# Shaping a nanobody against glucose 1-dehydrogenase

The target, a bacterial glucose 1-dehydrogenase: MIRLDGRKVLVTGGSRGIGRATALLFARAGADVAFSYARNEAAADEVRREVEKLGRRALAYRAEMSSRADIDGMVEDVLSRWGELDTLVNNAGVWTYLEMGNLDEAVYRETTGVNIDGVFFAINAVAPGMKERGRGWIVNVTSTAGVRGEALHSHYAASKGALHALTKSLAVELAPWGIRVNAVAPGWTDTDMCAGSFGVPGFRDKVRESIPLKRIPPPEDMAGPILFLASDLARHITGEILNVNGGSVLCGG

The starting nanobody: QVQLVESGGGLVQPGGSLRLSCVDSRSLSGVTNMNWYRQAPGKERELVAALVFDIFTSYADSVKGRFTISRDNAKNTVYLQMRDLKPEDTAVYYCNLVVGDDDDDSPWGQGTQVTVSS

Modelled complex:
């Protein structure tokens, strides 16, 4: 098991899906885990209790991830309680529909505000402490949509592509302070977002057949790569966009 | 509170066409599943059409080739286009929308009656 003993971790969007799986895996690896959630307090309380059952400290924050004030307040509170945040997993995001030619500006701004601005604000909030200590680990959770696009979701795809450029830029910029910045780009994952969808006749089979490995991975299969990139085993990896999609999207070809 | 309203039903002769509409007070932008169900008198509610993540459609065998589900985001509306209607299509039709980033399913609307005269 990869160990994160003594790490102080913030996971955005940690009450469900990949974020929840990541929070629990990091706690199992020995980290104290703070996480944000948008609206579902019951789901957040459950994750907090599960982290505590694993013998680690947990903090849950209701935060609007398009709000710099919410993000700054959350980070300041964690720092006041734990003294440090050394690891940031940017997982919060929204997926929305947008038809080109009929652009709904509110939908556009909601999506970019969470998926782009929130990531910038979270990194900005944690980076000063990481620089001062000379160590830090940042993993951005993106999407295959950021690699190959997605029809009817161009703003979403663009937002995830922006994170790939951000990852590369900050990897180079922050390296002198011992900070590594990487991304995981998931494909189809069996999350709460997909749960009702997989009940529709034929859809699960269609998705499975579209994946070369012929399985729809659970969110834990994304949490493992995130843990690896945050760990000392990845100490020579920075600026990497790690595709985790069972072969459904192949970079360079 | 969220209000889902189905419309467009009516009385039609066999072989005829109708287009059902579903309007929700919420934006369709976060919706991952768009479903049409129907319920004939004395029968269970059945799924007749679904649009999933805008990339996959599913139809009950009894309506395949005759019904088409679609959306119009500019009008915040989901449609069920019904063609070649048969007496066995007589039912109350319900729309159901699932939002992917919450567990909160829409409550059922009152539905819209479709009657195909024999």
């Amino acid at each position: 098991m990869i160990r994160l003993d003594g790490r102080k971790v913030l996971v955005t969007g940690g009450s469900r899906g990949i974020g929840r799986a990541t929070a629990l895996l990091f706690a199992r690896a020995g980290a104290d885990v703070a996480f944000s959630y948008a609206r579902n307090e019951a789901a957040a309380d459950e994750v907090r209790r599960e982290v505590e059952k694993l013998g680690r400290r947990a903090l849950a924050y209701r935060a609007e991830m398009s709000s710099r004030a919410d993000i700054d307040g959350m980070v300041e509170d964690v720092l006041s309680r734990w003294g440090e945040l050394d690891t940031l997993v940017n997982n919060a995001g929204v997926w929305t529909y947008l038809e080109m030619g009929n652009l709904d500006e509110a939908v556009y701004r909601e999506t970019t505000g969470v998926n782009i601005d929130g990531v910038f604000f979270a990194i900005n909030a944690v980076a000063p402490g990481m620089k001062e200590r000379g160590r830090g680990w940042i993993v951005n959770v993106t999407s295959t949509a950021g690699v190959r696009g997605e029809a009817l979701h161009s703003h979403y795809a663009a937002s995830k592509g922006a994170l790939h450029a951000l990852t590369k830029s900050l990897a180079v910029e922050l390296a002198p302070w011992g900070i590594r910045v990487n991304a995981v780009a998931p494909g189809w994952t069996d999350t709460d977002m997909c749960a009702g969808s997989f009940g529709v006749p034929g859809f699960r089979d269609k998705v499975r057949e579209s994946i070369p490995l012929k399985r729809i991975p659970p969110p834990e299969d994304m949490a493992g790569p995130i843990l690896f990139l945050a760990s000392d085993l990845a100490r020579h990896i920075t600026g990497e966009i790690l595709n985790v999609n069972g072969g459904s999207v192949l970079c360079g070809g | 509170q969220v209000q889902l309203v189905e419309s467009g039903g009516g009385l039609v002769q066999p072989g005829g066409s109708l287009r059902l509409s579903c309007v929700d007070s919420r934006s369709l932008s976060g919706v991952t599943n768009m479903n049409w169900y129907r319920q004939a008198p004395g029968k269970e509610r059945e799924l007749v059409a679904a649009l999933v993540f805008d990339i996959f459609t599913s139809y009950a065998d009894s309506v395949k080739g005759r019904f088409t589900i679609s959306r119009d985001n500019a009008k915040n509306t989901v449609y069920l286009q019904m063609r070649d209607l048969k007496p066995e299509d007589t039912a109350v039709y319900y729309c159901n929308l699932v939002v992917g980033d919450d567990d909160d399913d829409s409550p059922w609307g009152q539905g819209t009656q479709v009657t195909v005269s024999s």

The site combines the target's aromatic residues Trp95, Tyr97 and Trp188, a stretch from Gly196 to Lys206, and a basic patch at Arg16 and Arg39. The nanobody approaches with its three binding loops, CDR1, CDR2 and CDR3. All structures and binding effects described here come from computation, not from experiment.

Numbering is sequential along each chain. Substitutions are always in the binder, and three-letter names denote target residues unless assigned to the binder. Each variant is built on, and compared with, the best design so far, called the current lead.

## Contacts across the three loops

The first variant changes serine 29 to alanine and phenylalanine 56 to tyrosine. The serine, in CDR1, touches Val107 and forms a backbone hydrogen bond with Tyr97; the phenylalanine, in CDR2, rests against Gly202, Phe203 and Lys206. Predicted binding is essentially unchanged, so the starting design remains the lead. Alanine keeps both contacts, which evidently need no hydroxyl. Tyrosine adds contact with Val200 and hydrogen bonds to the backbone of Pro201 and Gly202, without net benefit here.

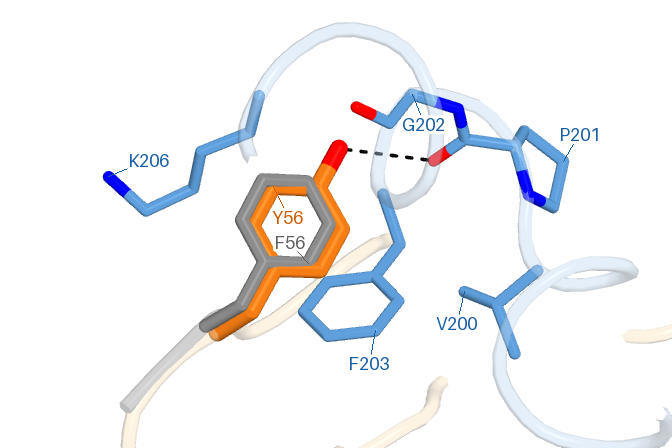
Phenylalanine 56 to tyrosine beside target residues Val200 to Phe203 and Lys206, with the old side chain gray, the new one orange and the target blue. These views use one predicted model apiece and draw its polar contacts as dashes; the text goes by what most predictions agree on, which may be fewer bonds.

Phenylalanine 56 to tyrosine is next combined with glycine 30 to arginine and aspartate 102 to proline. The glycine only grazes Trp95 and Thr96, while the aspartate, in CDR3, pairs with Arg39. This variant is predicted to improve binding and becomes the lead. The arginine forms a salt bridge with Glu110, the proline lies against Arg16, and the tyrosine again bonds to Pro201. The binder's Asp103 also reaches Asn40. Given the previous result, positions 30 and 102 are the likelier contributors, though neither is tested alone.

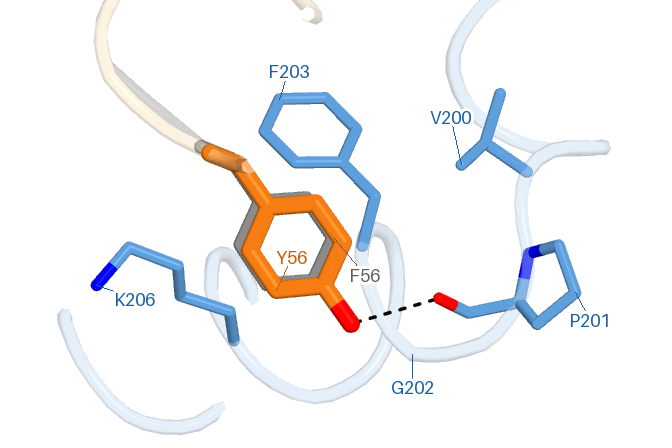
Phenylalanine 56 to tyrosine, shown with target Pro201, Gly202, Phe203 and Lys206.

Three substitutions follow: asparagine 35 to tryptophan, phenylalanine 53 to isoleucine and aspartate 103 to histidine. The asparagine scarcely reaches Val200, the phenylalanine contacts Trp95, Trp188, Ser197 and Phe203, and the aspartate binds Arg16 and Asn40. The variant is inferior by the score and is set aside. Tryptophan gains contact with Gly196 and Val200, but isoleucine loses Ser197 and histidine gives up the Arg16 salt bridge. Removing an acid from beside an arginine is one plausible cost.

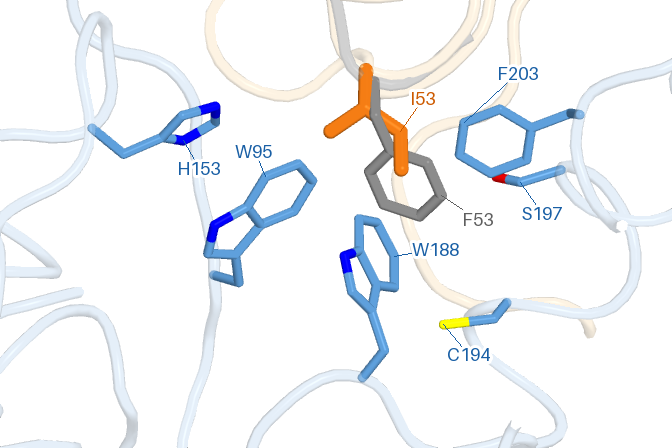
Phenylalanine 53 to isoleucine among target Trp95, Trp188, Ser197 and Phe203.

Another variant changes asparagine 33 to valine and aspartate 104 to glutamate, replacing a hydrogen-bond partner of Ser197 and a salt-bridge partner of Arg39. The pair is predicted to stabilize the complex and is carried forward. Valine still lies against Ser197, glutamate finds no lasting partner, and the binder's Ser29 gains a hydrogen bond to the Tyr97 backbone. Valine may be cheaper to bury than a polar amide, but the contacts alone do not explain the gain.

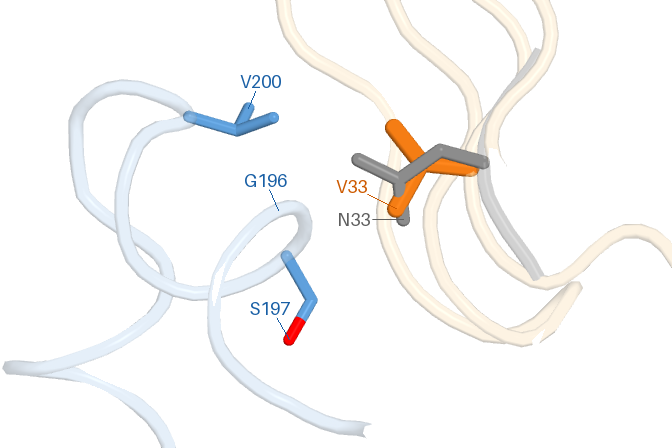
Asparagine 33 to valine near target Gly196, Ser197 and Val200.

## CDR2 and its neighbors around Phe203

Valine 52 to phenylalanine is tested with tyrosine 56 to methionine and glycine 100 to threonine. The valine touches Ser197, Val200 and Phe203, the tyrosine bonds to Pro201 and covers Gly202, Phe203 and Lys206, and the glycine skims Met193. Together they are predicted to impair binding, and the lead stands. The new ring reaches Trp95 and Trp188, while the binder's Phe53 loses Trp188 and Ser197, suggesting competition for space. Methionine lacks the bond to Pro201, and threonine makes only glancing contacts.

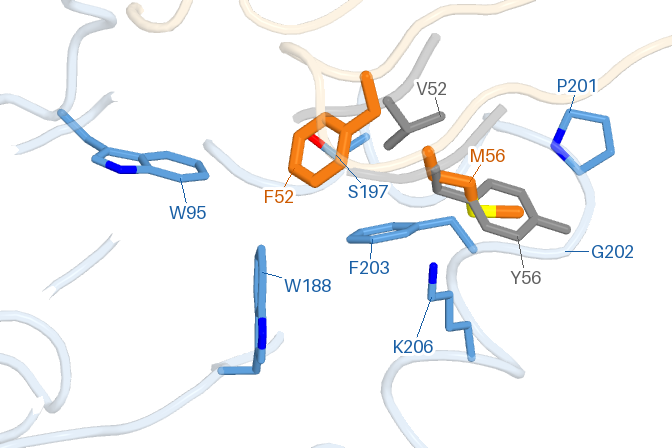
Tyrosine 56 to methionine and valine 52 to phenylalanine, with target Trp95, Trp188, Pro201 and Phe203.

The next variant takes tyrosine 56 to arginine and aspartate 103 to tyrosine, altering the residues that engage Pro201 to Lys206 and the Arg16–Asn40 pair. It is far inferior by the score and is rejected. No reliable bound arrangement emerges, so new contacts cannot be described. A positive charge near Lys206 and a missing acid near Arg16 could both be unfavorable.

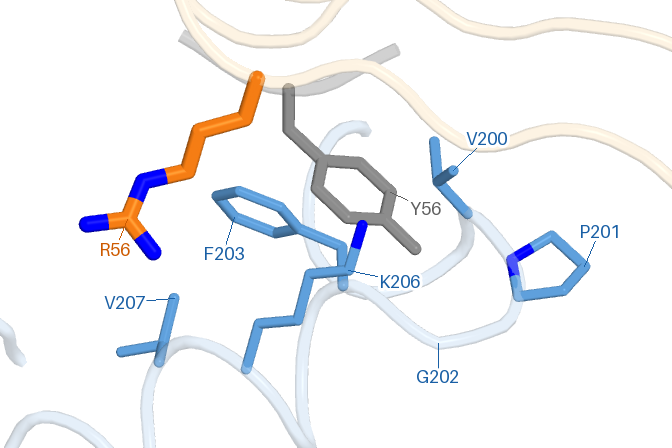
Tyrosine 56 to arginine, shown with target Pro201, Phe203 and Lys206.

Within CDR3, one variant changes glycine 100 to leucine, proline 102 to lysine and aspartate 103 to histidine. The glycine lies at the edge of Met193, the proline touches Asp192, and the aspartate holds Arg16 and Asn40. The prediction is a less stable complex, so the lead is retained. Leucine reaches Trp95 and Met193, but lysine has no consistent partner and histidine merely touches Arg39. A more positive loop probably suits this basic patch poorly.

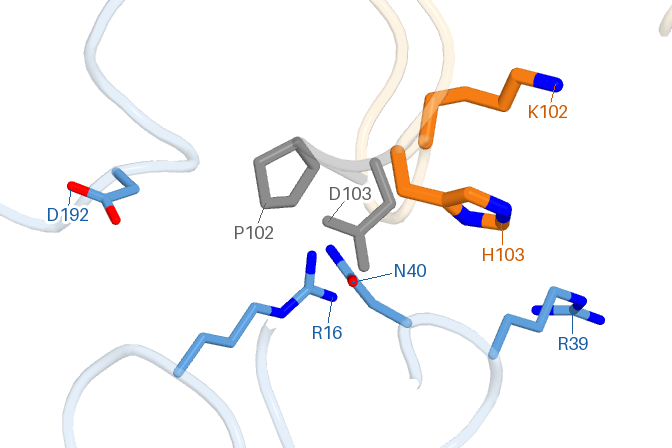
Aspartate 103 to histidine and proline 102 to lysine near target Arg16, Arg39, Asn40 and Asp192.

A single substitution, phenylalanine 53 to threonine, removes the ring that contacts Trp95, Trp188, Ser197 and Phe203. The variant is superior by the score and becomes the lead. Threonine touches only Tyr97, yet contacts appear elsewhere: the binder's Arg30 meets Val107, its Val33 meets Gly196, and its Ser58 bonds to the Pro201 backbone. The smaller residue may let the loops settle more closely. The earlier isoleucine came with two other substitutions, so it says little about size alone.

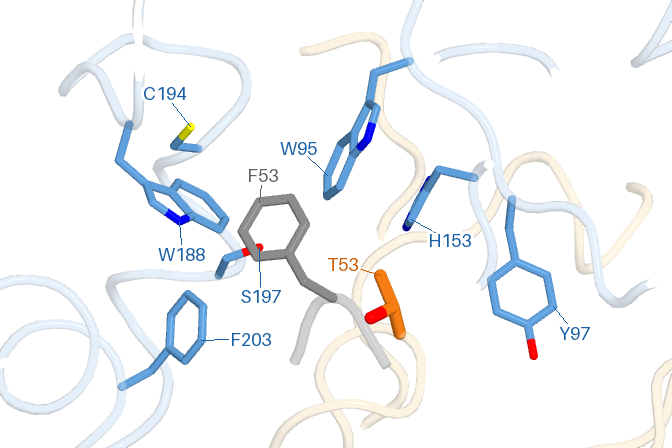
Phenylalanine 53 to threonine, with target Trp95, Tyr97, Trp188 and Phe203.

Valine 33 to isoleucine, asparagine 35 to threonine and tyrosine 56 to asparagine are then made together. The valine sits on Gly196 and Ser197, the asparagine just brushes Val200, and the tyrosine spans Val200 to Lys206. The variant is predicted to impair binding severely and is dropped. Its placement on the target is too uncertain to interpret, although losing the broad tyrosine ring is a reasonable suspect.

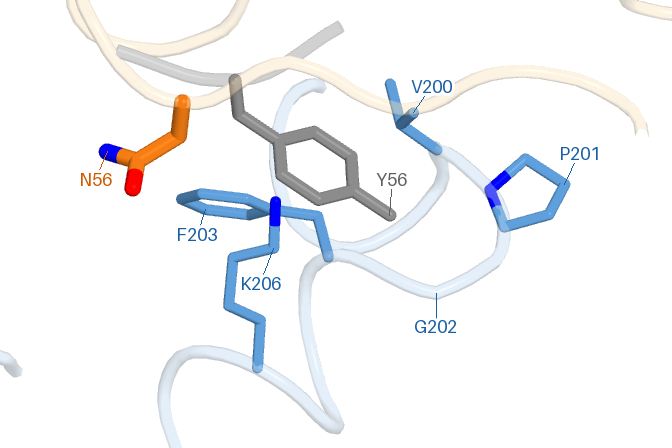
Tyrosine 56 to asparagine beside target Val200 to Phe203 and Lys206.

Tyrosine 56 to valine is paired with proline 102 to tyrosine. The original tyrosine covers the same stretch, and the proline now contacts Arg16, Asp192 and Met193. This pair is predicted to destabilize the complex greatly and is not kept. Valine retains only Phe203 and Lys206, while the new tyrosine lies against Ala38 instead of the proline's partners. Reduced coverage in CDR2 and a displaced CDR3 may both contribute.

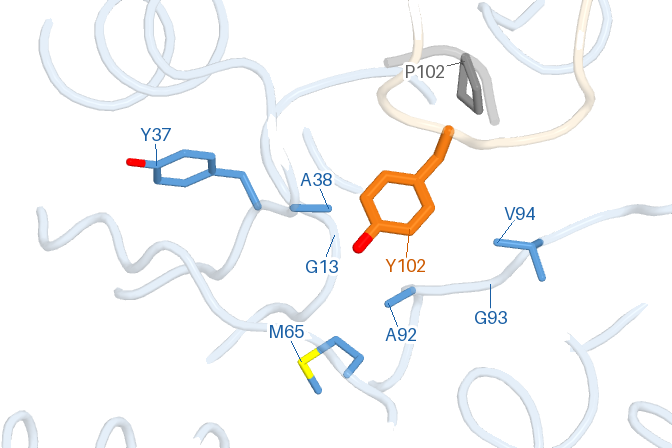
Proline 102 to tyrosine near target Tyr37, Ala38 and Val94, with the earlier binder superimposed on the new pose.

## The surfaces at Trp95 and Pro201

The next substitutions are threonine 32 to glutamine, at a contact with Trp95, and serine 58 to tyrosine, at a hydrogen bond to the Pro201 backbone. Binding is predicted to improve, and this variant takes over as the lead. Glutamine keeps the Trp95 contact, and tyrosine lies over Val200 and Pro201. The binder's Ile55 also gains Trp188, and its Tyr56 packs against Pro201. Wider nonpolar coverage is a likely explanation, though the two effects are not separated.

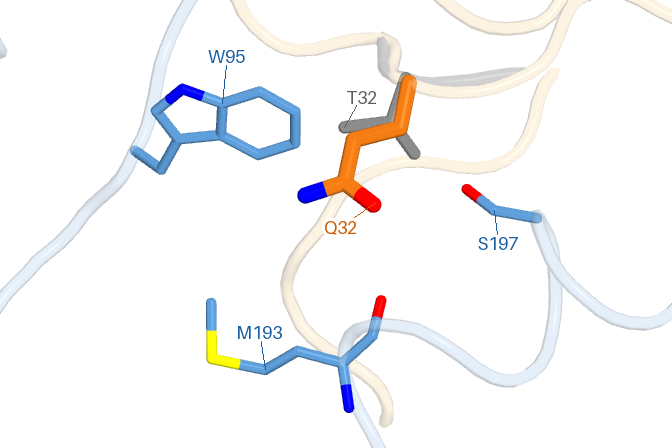
Threonine 32 to glutamine near target Trp95, Met193 and Ser197.

Two acids are then lengthened: aspartate 54 to glutamate, beside Leu152, and aspartate 101 to glutamate, at a salt bridge with Arg39. By the score the variant is inferior, and both aspartates stay. Position 54 adds contact with Tyr97 and position 101 switches to Arg16, but CDR1 loses contacts with the target's Asp104, Val107 and Gly196. Even with charge conserved, extra length may shift the fit.

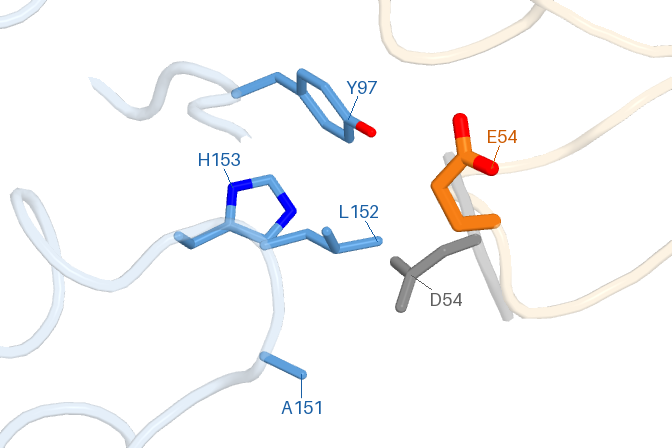
Aspartate 54 to glutamate, shown with target Tyr97, Leu152 and His153.

Isoleucine 55 to leucine alters a residue resting on Trp188 and Phe203. The predicted effect is neutral, and the lead keeps isoleucine. Leucine touches the same two rings, suggesting that either branching pattern supplies enough nonpolar surface.

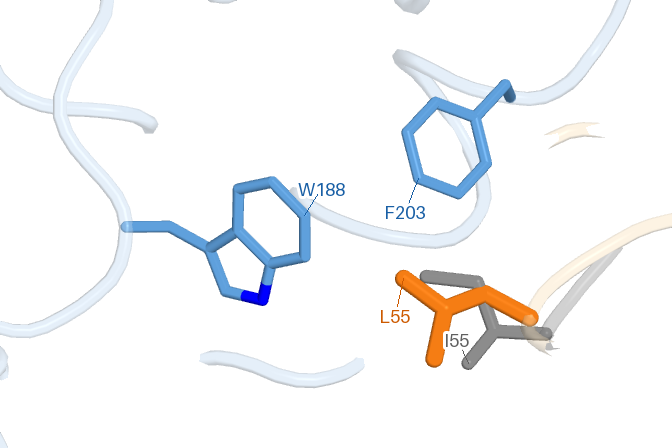
Isoleucine 55 to leucine against target Trp188 and Phe203.

Glutamine 32 to tyrosine and aspartate 101 to tyrosine replace partners of Trp95 and Arg39, respectively. The variant is predicted to impair binding and is set aside. Position 32 adds Met193, while position 101 touches Arg39 and Val94 and bonds to Glu110. These contacts apparently fail to offset the loss of the salt bridge and of the contact between the binder's Val33 and Gly196.

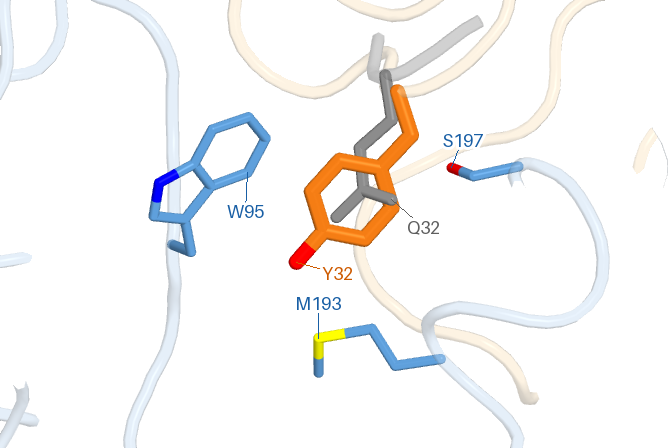
Glutamine 32 to tyrosine, with target Trp95, Met193 and Ser197.

Tyrosine 58 to arginine changes only the residue covering Val200 and Pro201. It is predicted to destabilize the complex, so tyrosine stays. Arginine touches Pro201 and bonds to its backbone, but Val200 is lost, as is the packing of the binder's Tyr56 on Pro201. This surface seems to favor a ring over a hydrogen-bond donor.

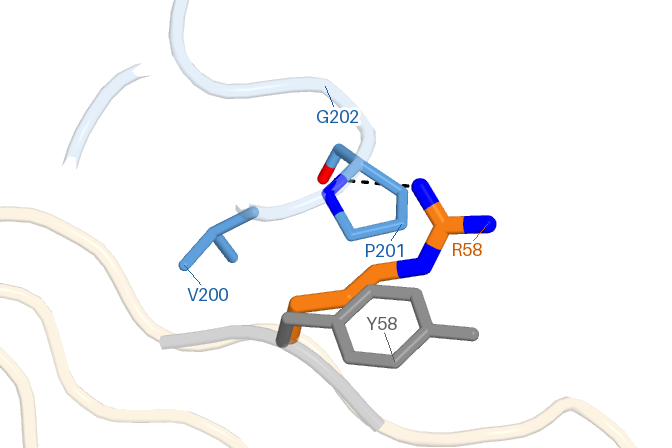
Tyrosine 58 to arginine beside target Val200, Pro201 and Gly202.

Tyrosine 56 to phenylalanine and tyrosine 58 to aspartate alter both residues flanking Pro201, the first of which also bonds to its backbone. The variant is far inferior by the score, leaving the lead unchanged. Phenylalanine keeps most contacts but loses Pro201, and aspartate hardly reaches Val200 or Pro201. The binder's Gln32 gains hydrogen bonds, while its Leu47 and Ile55 lose contacts. Since phenylalanine and tyrosine looked comparable in the first variant, a short acid facing a nonpolar surface is the stronger suspect.

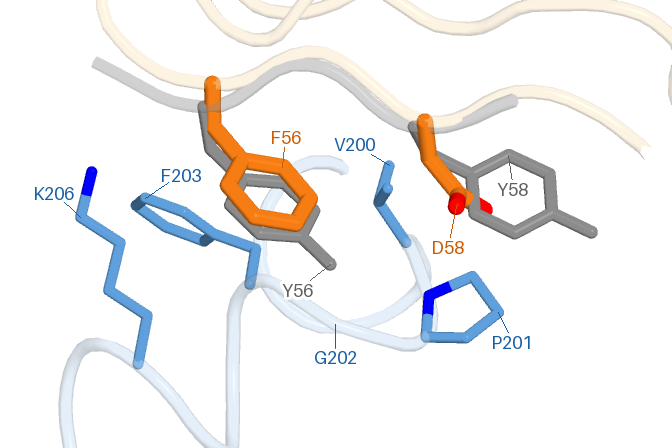
Tyrosine 56 to phenylalanine and tyrosine 58 to aspartate, with target Val200 to Phe203 and Lys206.

## What the target favors

The best design is the current lead: QVQLVESGGGLVQPGGSLRLSCVDSRSLSRVQVMNWYRQAPGKERELVAALVTDIYTYYADSVKGRFTISRDNAKNTVYLQMRDLKPEDTAVYYCNLVVGDPDEDSPWGQGTQVTVSS

It differs from the start at the binder's Arg30, Gln32, Val33, Thr53, Tyr56, Tyr58, Pro102 and Glu104. It is far superior by the score, and its interface is predicted with confidence.

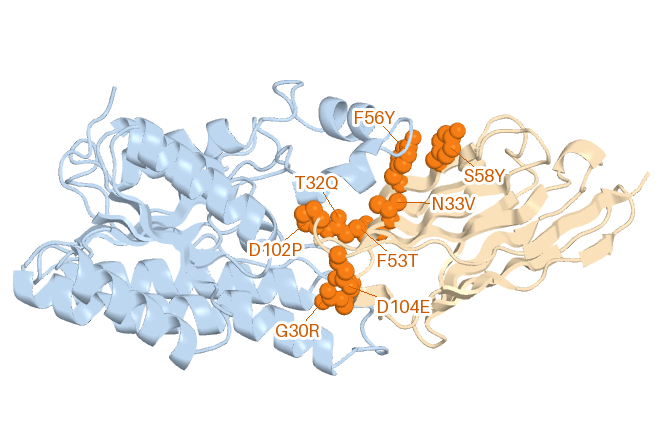
The whole final complex, with the target pale blue, the binder pale orange and the side chains that differ from the start as orange spheres.

The predictions favor aromatic coverage of Val200 to Lys206, supplied by tyrosines at binder positions 56 and 58. Beside them, position 55 suits a branched nonpolar residue against Trp188 and Phe203, and position 53 does better with threonine than with phenylalanine.

In CDR1, the favored design has a backbone bond from position 29 to Tyr97, arginine 30 opposite Glu110, and valine 33 against Gly196 and Ser197. In CDR3, aspartates 101 and 103 meet Arg39 and Arg16, with proline between them. Most of these preferences are inferred from combined substitutions.

The predictions argue against charge at position 58, nonaromatic residues at 56, added bulk at 52, and replacing the aspartates that face the basic patch. Extra contacts at one position appear to help only when the surrounding loops keep their fit.